A tryptophan just past a short N-terminal strand marks the site addressed on the target, a BrnT family toxin from Synechococcales. The binder was a 121-residue nanobody, numbered here sequentially rather than by an antibody scheme. Nothing was measured experimentally; all structures and binding effects were computational predictions.

Target sequence: MQDLEFEWDERKSNQVFEERCFDFGFAAEAFLDPQAVHPPGSRSYVGEDRFRLYGQARGRLLIVVYTRREGRIRIITAWKANSRDVQTHARWILAEGNIKPGLDPL

Starting nanobody: QVQLVESGGRLVQTGGSLRLSCAASGDTSSIYTMGWFRQAPGKEREFVAAINWKDDSTYYADSVAGRFTISRDNAKNTVALQMNSLKPEDTAIYYCAAWGFLSRSSLRFYWGQGTQVTVSS

Predicted starting complex, target first:
């Protein structure tokens, strides 16, 4: 069974909650979306690779920026999908149906 | 540490009904959401339903909305999934799941062992 543990900076999560009306506990649910996509385009900053997830949490598409640390997923930031994010997710979903491309997020 | 144990899976006919139950034990005070996922043979695990422990709000996958109902019993740390109008496509192993805060800034996702539901034509 998958061992999914999450961590984050509490102050950043509280800031997102105040600005966006959700916190990183909610954002973690996007990792359980079976249609979640992880488009390439990660970059290292301060020695850590960062990744993007496009996944739904309770019917709301989120973009979650994260890194991996010692068997945990560290959520760095998250936001609700804008129109470009929705298009990127839709294109990747179509590719996943028959093609699992290494295409960069759009 | 949280342990989840499912029960109630069995063979039923198309159009029938079935009730699954999941009991949580251990450090259950940290749980804030419980729910159900399912996995059919050769497919990825998919979300079915969830209930928020704080306000009892519920959430359903489109494929089961209107047919399945999730509920809970706080006194027993138990959630139930009432499944009506069952279809062969509902055949799967059903897993209980829970989200538990480890701290203000971390959480862990817990899984049960699964219970088999088979819907025959």
């Amino acid at each position: 069974m998958q061992d999914l543990e999450f961590e984050w900076d509490e102050r950043k999560s509280n800031q997102v909650f105040e600005e966006r009306c959700f916190d990183f506990g909610f954002a973690a649910e996007a990792f359980l979306d079976p249609q979640a996509v992880h488009p390439p385009g990660s970059r290292s900053y301060v020695g850590e690779d960062r990744f993007r997830l496009y996944g739904q949490a309770r019917g709301r598409l989120l973009i979650v920026v994260y890194t991996r640390r010692e068997g945990r997923i560290r959520i760095i930031t998250a936001w609700k999908a804008n129109s470009r994010d929705v298009q990127t997710h839709a294109r990747w979903i179509l590719a996943e149906g028959n093609i699992k491309p290494g295409l960069d997020p759009l | 540490q949280v342990q989840l144990v499912e029960s109630g899976g069995r063979l039923v006919q198309t159009g029938g009904s079935l009730r699954l139950s999941c009991a949580a034990s251990g450090d259950t005070s940290s749980i804030y959401t419980m729910g159900w996922f399912r996995q059919a043979p050769g497919k990825e695990r998919e979300f079915v339903a969830a209930i928020n422990w704080k306000d009892d709000s519920t959430y359903y996958a489109d494929s089961v909305a209107g047919r399945f109902t999730i509920s809970r019993d706080n006194a027993k740390n138990t959630v139930a999934l009432q499944m009506n109008s069952l279809k062969p496509e509902d055949t799967a192993i059903y897993y209980c799941a829970a989200w538990g805060f480890l701290s203000r800034s971390s959480l862990r996702f817990y899984w049960g062992q699964g219970t088999q539901v088979t819907v025959s034509s």

Binder CDR3 initially ran along that strand, with Ser105, Leu107 and Phe109 forming backbone hydrogen bonds to target Trp8, Phe6 and Leu4, respectively. Binder Trp99 lay against the target helix bearing Glu29 and Leu32, and CDR2 reached target Arg58 and Gly59. All replacements were in the nanobody, and each variant was compared with the working design, the best up to that point.

As a result of Tyr59→Glu/Leu107→Val/Phe109→Met, predicted affinity was lost. No reliable pose emerged. Leu107 had contacted target Phe6, Trp8 and Gly25, while Phe109 covered target Leu4 and Leu32. Reshaping both may have loosened the strand pairing, although the CDR2 replacement could also have contributed.

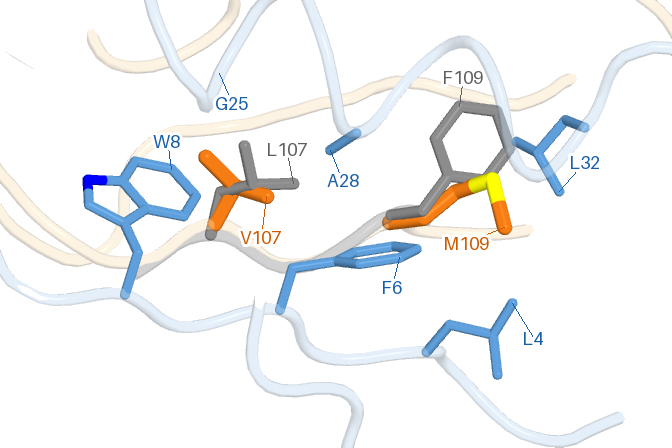
Leu107→Val/Phe109→Met near target Leu4, Phe6, Trp8 and Leu32, with old side chains gray, new ones orange and target residues blue. Here and below, any dashes link polar atoms that lie close in one sampled model; a bond that most other predictions lack is treated as absent in the text.

The Leu107→Asn/Arg108→Asp variant was predicted to be a far weaker binder, and it could not be placed with confidence. Arg108 had formed salt bridges with target Asp3 and Glu5, which aspartate would probably repel, and asparagine brought a polar amide to a position facing aromatic rings.

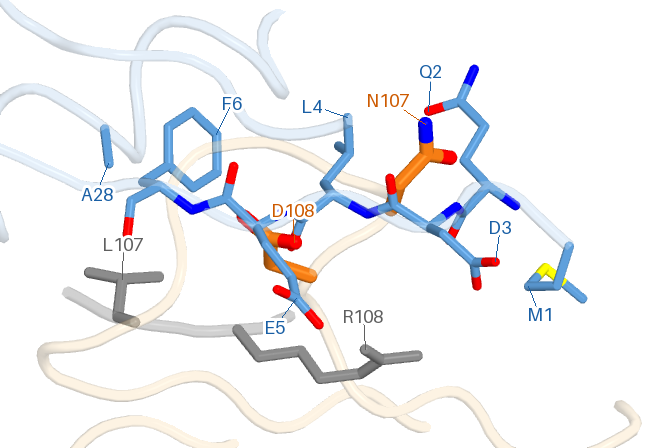
Leu107→Asn/Arg108→Asp laid onto the earlier pose, near target Asp3, Glu5 and Phe6.

There was reason to expect that Phe101→Tyr/Phe109→Ala strengthened binding. Tyr101 still rested on target Trp8. Ala109 gave up side-chain contact with target Leu4 but kept the backbone bond and the contact with Leu32, so a large ring appeared unnecessary there. Binder Tyr32 also gained contacts with target Gly25 and Glu29. Both replacements entered the working design.

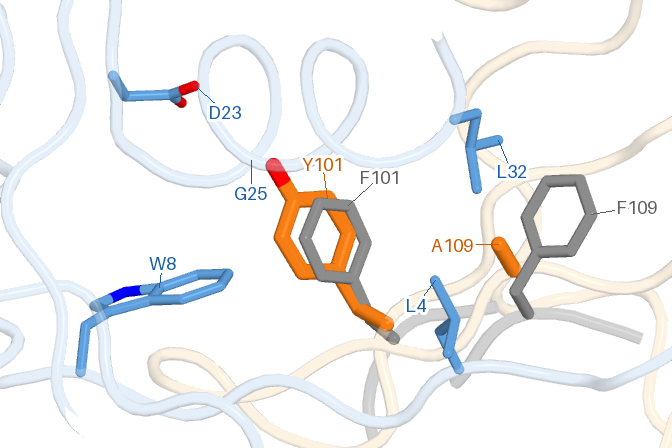
Phe101→Tyr/Phe109→Ala near target Leu4, Trp8, Gly25 and Leu32.

With Ser105→Val/Leu107→His/Tyr110→Asn, computed affinity fell sharply and the pose became uncertain. Ser105 had lain against target Trp8 and Glu10, whereas Tyr110 only grazed target Asp3. A polar imidazole in place of the leucine beside target Phe6 and Trp8 was a plausible cause, but it was not tested alone.

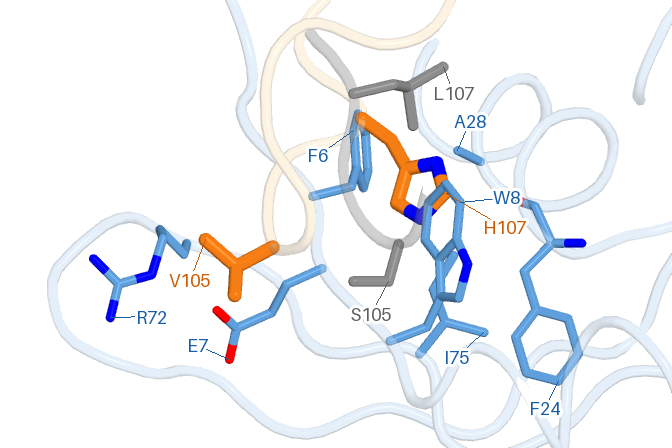
Ser105→Val/Leu107→His laid onto the earlier pose, near target Phe6, Glu7 and Trp8.

The Tyr32→Asp/Ser105→Thr/Ser106→Asp variant was modelled as a much weaker binder, again without a dependable pose. Tyr32 in CDR1 had hydrogen-bonded to target Glu29, and Ser106 had touched target Glu7. Each new aspartate thus replaced the neighbor of a carboxylate, suggesting charge repulsion.

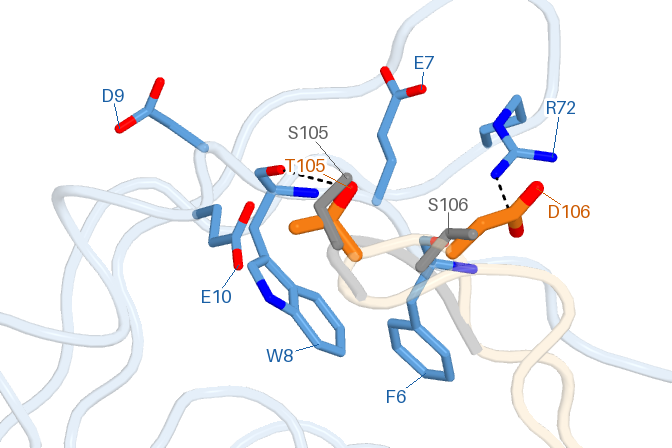
Ser105→Thr/Ser106→Asp near target Glu7, Trp8 and Glu10.

Arg104→Ser/Leu107→Arg/Ala109→Val was expected to make binding far weaker. No convincing complex was obtained. Serine shortened a side chain that had reached target Glu10, arginine brought charge to the hydrophobic patch at target Phe6 and Trp8, and valine added bulk beside target Leu32. Their effects could not be separated.

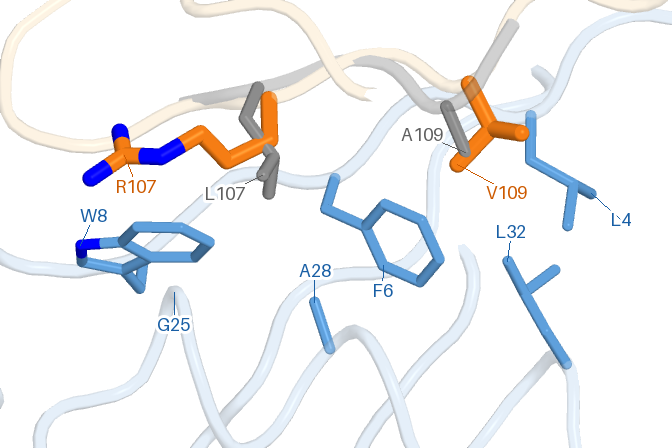
Leu107→Arg/Ala109→Val near target Leu4, Phe6, Trp8 and Leu32.

As a result of Asn52→Tyr/Tyr59→Arg/Trp99→Leu, predicted affinity rose greatly. Asn52 had scarcely reached target Arg58, but tyrosine lay against both Arg58 and Glu29 and hydrogen-bonded to the latter. Arg59 bonded to the backbone of target Arg58, and Leu99 preserved the tryptophan's contacts with target Glu29 and Leu32. The longer reach at position 52 may have helped, though no single replacement could be credited. All three were carried forward.

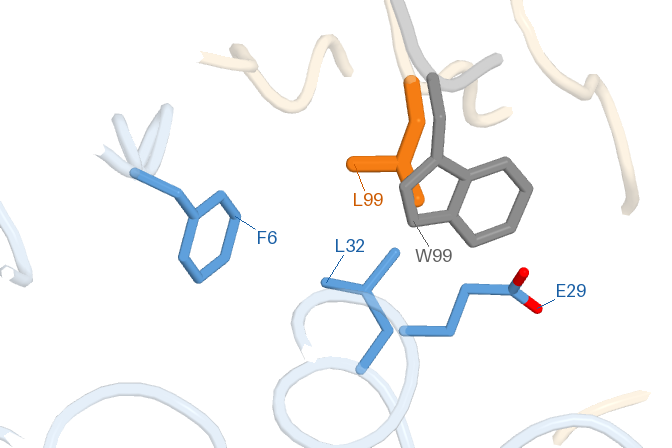
Trp99→Leu near target Phe6, Glu29 and Leu32.

The Leu107→Met variant was predicted to be a stronger binder. Methionine kept the backbone bond to target Phe6 and the same contacts with Phe6, Trp8 and Gly25; its flexible, nonpolar chain may simply have fitted the rings better. In CDR2, binder Asp55 and Arg59 gained salt bridges to target Arg58 and Glu29, respectively, while binder Tyr32 lost its bond to Glu29. Met107 joined the working design.

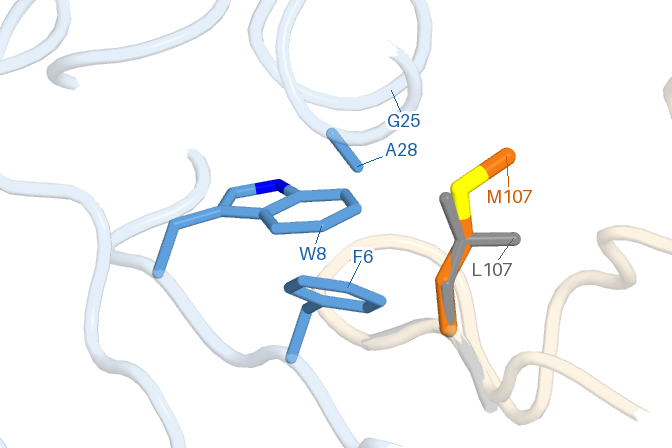
Leu107→Met near target Phe6, Trp8, Gly25 and Ala28.

Ser57→Gly/Arg59→Tyr was expected to make binding neither stronger nor weaker. Position 57 stayed at the fringe of target Arg58. Tyr59 still covered target Arg58 and Gly59 but lacked the salt bridge to Glu29, which therefore seemed dispensable. The working design kept Ser57 and Arg59.

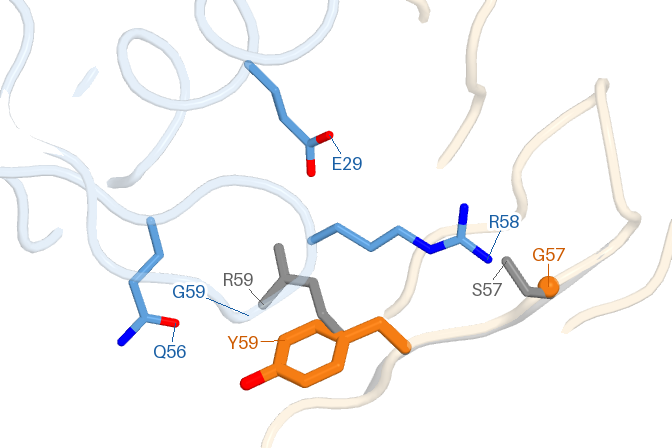
Ser57→Gly/Arg59→Tyr near target Glu29, Arg58 and Gly59.

With Ser57→Thr, computed affinity was essentially unchanged. Threonine, like serine, only brushed target Arg58, so its extra methyl group apparently found little to contact. It was not adopted.

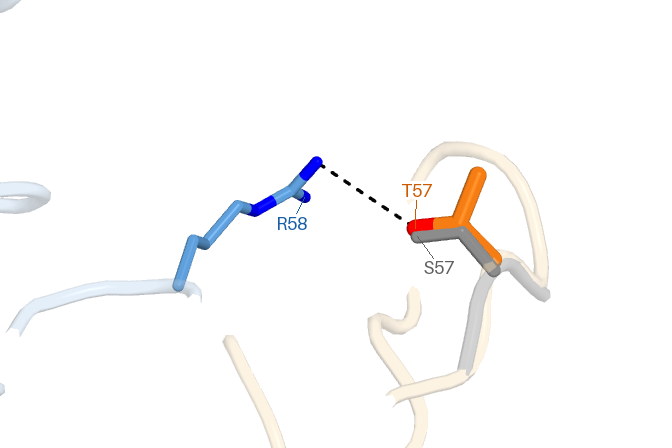
Ser57→Thr beside target Arg58.

The Ser106→Ala/Tyr110→Asp variant was modelled as an equivalent binder and was set aside. Ala106 made lighter contact with target Glu7 than serine had, and Asp110 sat near the like charge of target Asp3. Position 110 was peripheral, which may explain why that mismatch was tolerated.

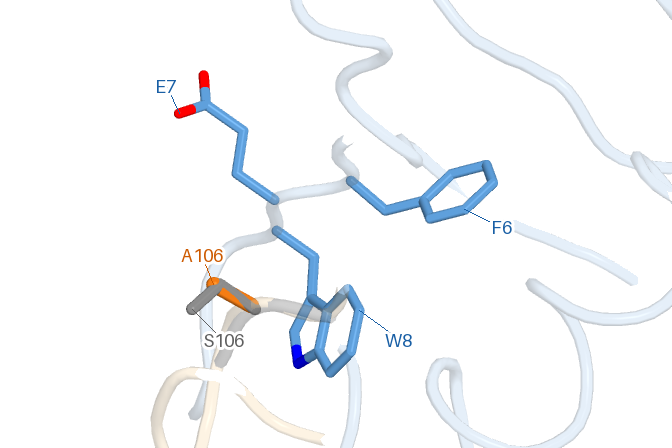
Ser106→Ala near target Phe6, Glu7 and Trp8.

There was reason to expect that Tyr32→Ile/Tyr101→Leu/Tyr110→Arg weakened binding severely. Tyr101 had rested on target Trp8 and Gly25, and Tyr32 had skimmed the helix, but neither aliphatic substitute held a stable contact. Binder Tyr52 also lost target Glu29, and binder Asp55 its bridge to target Arg58, suggesting a wider disturbance. A new salt bridge from Arg110 to target Asp3 did not compensate.

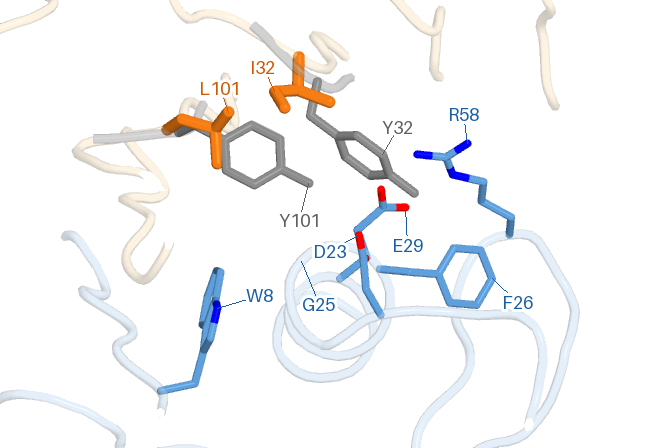
Tyr32→Ile/Tyr101→Leu near target Trp8, Gly25, Phe26 and Glu29.

As a result of Leu99→His alone, much of the predicted affinity was lost. In the working design, leucine now lay against target Phe6, Ala28 and Glu29. Histidine kept the latter two but exchanged Phe6 for Leu32, and the bridge from binder Arg59 to target Glu29 disappeared. Burying a small polar ring between strand and helix was probably costly.

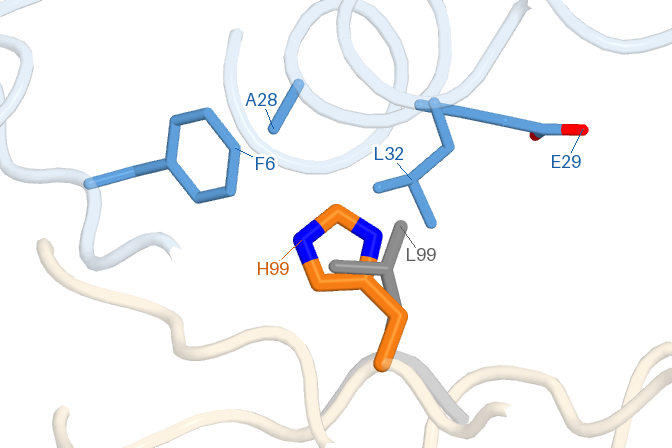
Leu99→His near target Phe6, Ala28, Glu29 and Leu32.

The Asp55→Glu/Arg104→Lys/Ser105→Thr variant was predicted to bind about as well as the working design, which it did not displace. Glu55 preserved the salt bridge to target Arg58 and Thr105 the backbone bond to target Trp8, while Lys104 lost the bridge to target Glu10. This tolerance of Thr105 pointed to the aspartates as the likelier problem in Tyr32→Asp/Ser105→Thr/Ser106→Asp.

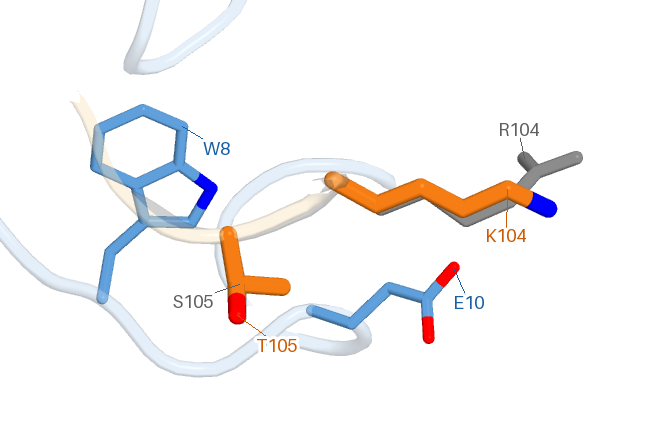
Arg104→Lys/Ser105→Thr near target Trp8 and Glu10.

Tyr52→Trp/Leu99→Val was expected to make binding weaker. Tryptophan still met target Arg58 but lost tyrosine's hydrogen bond and contact with Glu29. Valine, apparently too short for the space, withdrew from target Phe6, Ala28 and Glu29 and only grazed Leu32. New contacts between binder Tyr32 and the helix did not offset these losses.

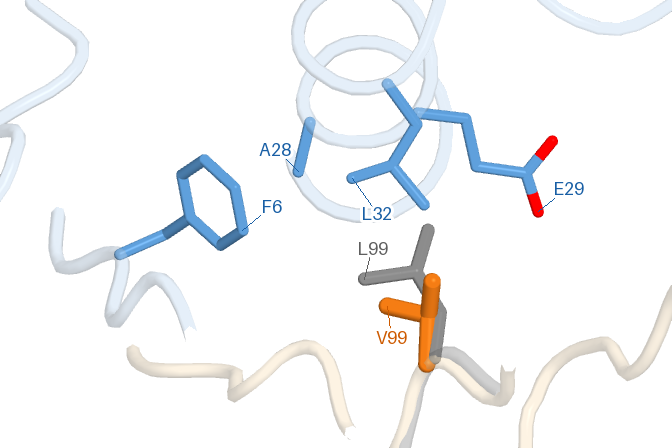
Leu99→Val near target Phe6, Ala28, Glu29 and Leu32.

With Tyr52→Arg/Arg59→Tyr/Ala109→Phe, computed affinity dropped steeply. Arg52 gave up target Glu29 and placed a positive charge beside target Arg58, whose bridge to binder Asp55 vanished. Phe109 touched more of the target than alanine, adding Leu4, Phe6 and Glu29, but may have crowded binder Leu99, which lost its Glu29 contact. Tyr59 had been tolerated earlier, making positions 52 and 109 the likelier causes.

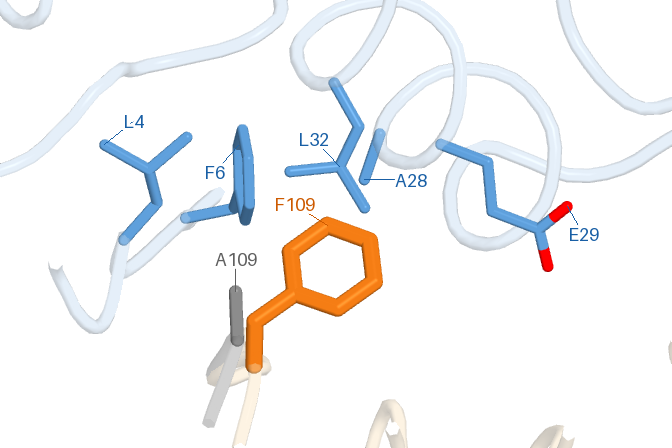
Ala109→Phe near target Leu4, Phe6, Glu29 and Leu32.

The Ser57→Ala/Tyr101→His variant was modelled as an equivalent binder and was not retained. Ala57 remained marginal to target Arg58, and His101 did not sustain tyrosine's contacts with target Trp8 and Gly25. Losing those contacts therefore seemed insufficient to explain the earlier decline with Tyr32→Ile/Tyr101→Leu/Tyr110→Arg.

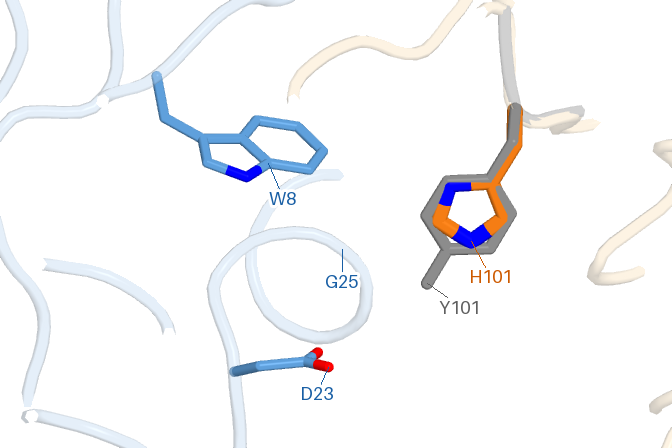
Tyr101→His near target Trp8, Asp23 and Gly25.

The best design overall carried Asn52→Tyr/Tyr59→Arg/Trp99→Leu/Phe101→Tyr/Leu107→Met/Phe109→Ala. Its interface was modelled with confidence, and it was predicted to bind far more strongly than the starting nanobody.

Final nanobody: QVQLVESGGRLVQTGGSLRLSCAASGDTSSIYTMGWFRQAPGKEREFVAAIYWKDDSTRYADSVAGRFTISRDNAKNTVALQMNSLKPEDTAIYYCAALGYLSRSSMRAYWGQGTQVTVSS

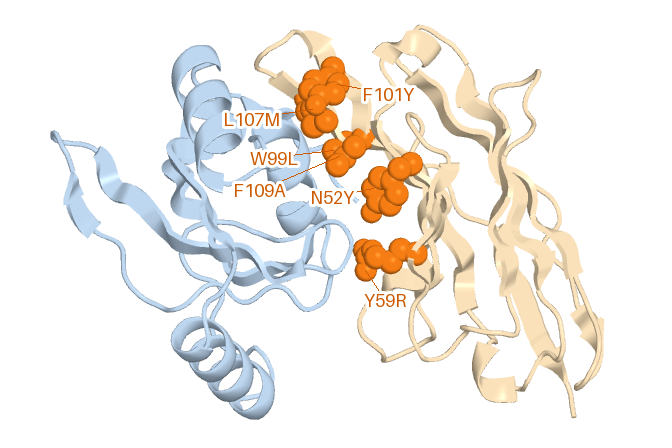
The whole final complex, with the target pale blue, the binder pale orange and side chains that differ from the start as orange spheres.

Overall, the predictions favored a CDR3 paired through its backbone at positions 105, 107 and 109 with target Trp8, Phe6 and Leu4, and nonpolar side chains of suitable size along it. Methionine was preferred to leucine at binder position 107, leucine to histidine at 99, and alanine at 109 had support only in combination. In CDR2, the favored arrangement had Tyr52 spanning target Glu29 and Arg58, with an acidic residue at 55 facing Arg58. Binder Arg108 complemented target Asp3 and Glu5, while positions 57, 59, 101, 104, 105 and 110 each accepted some substitution.

The clearest replacement to avoid was histidine at binder position 99. Combined replacements also argued, less directly, against polar or charged residues at 107, valine at 99 or 107, added bulk at 109, tryptophan or arginine at 52, and aspartate at 32, 106 or 108, where the target presented carboxylates of its own.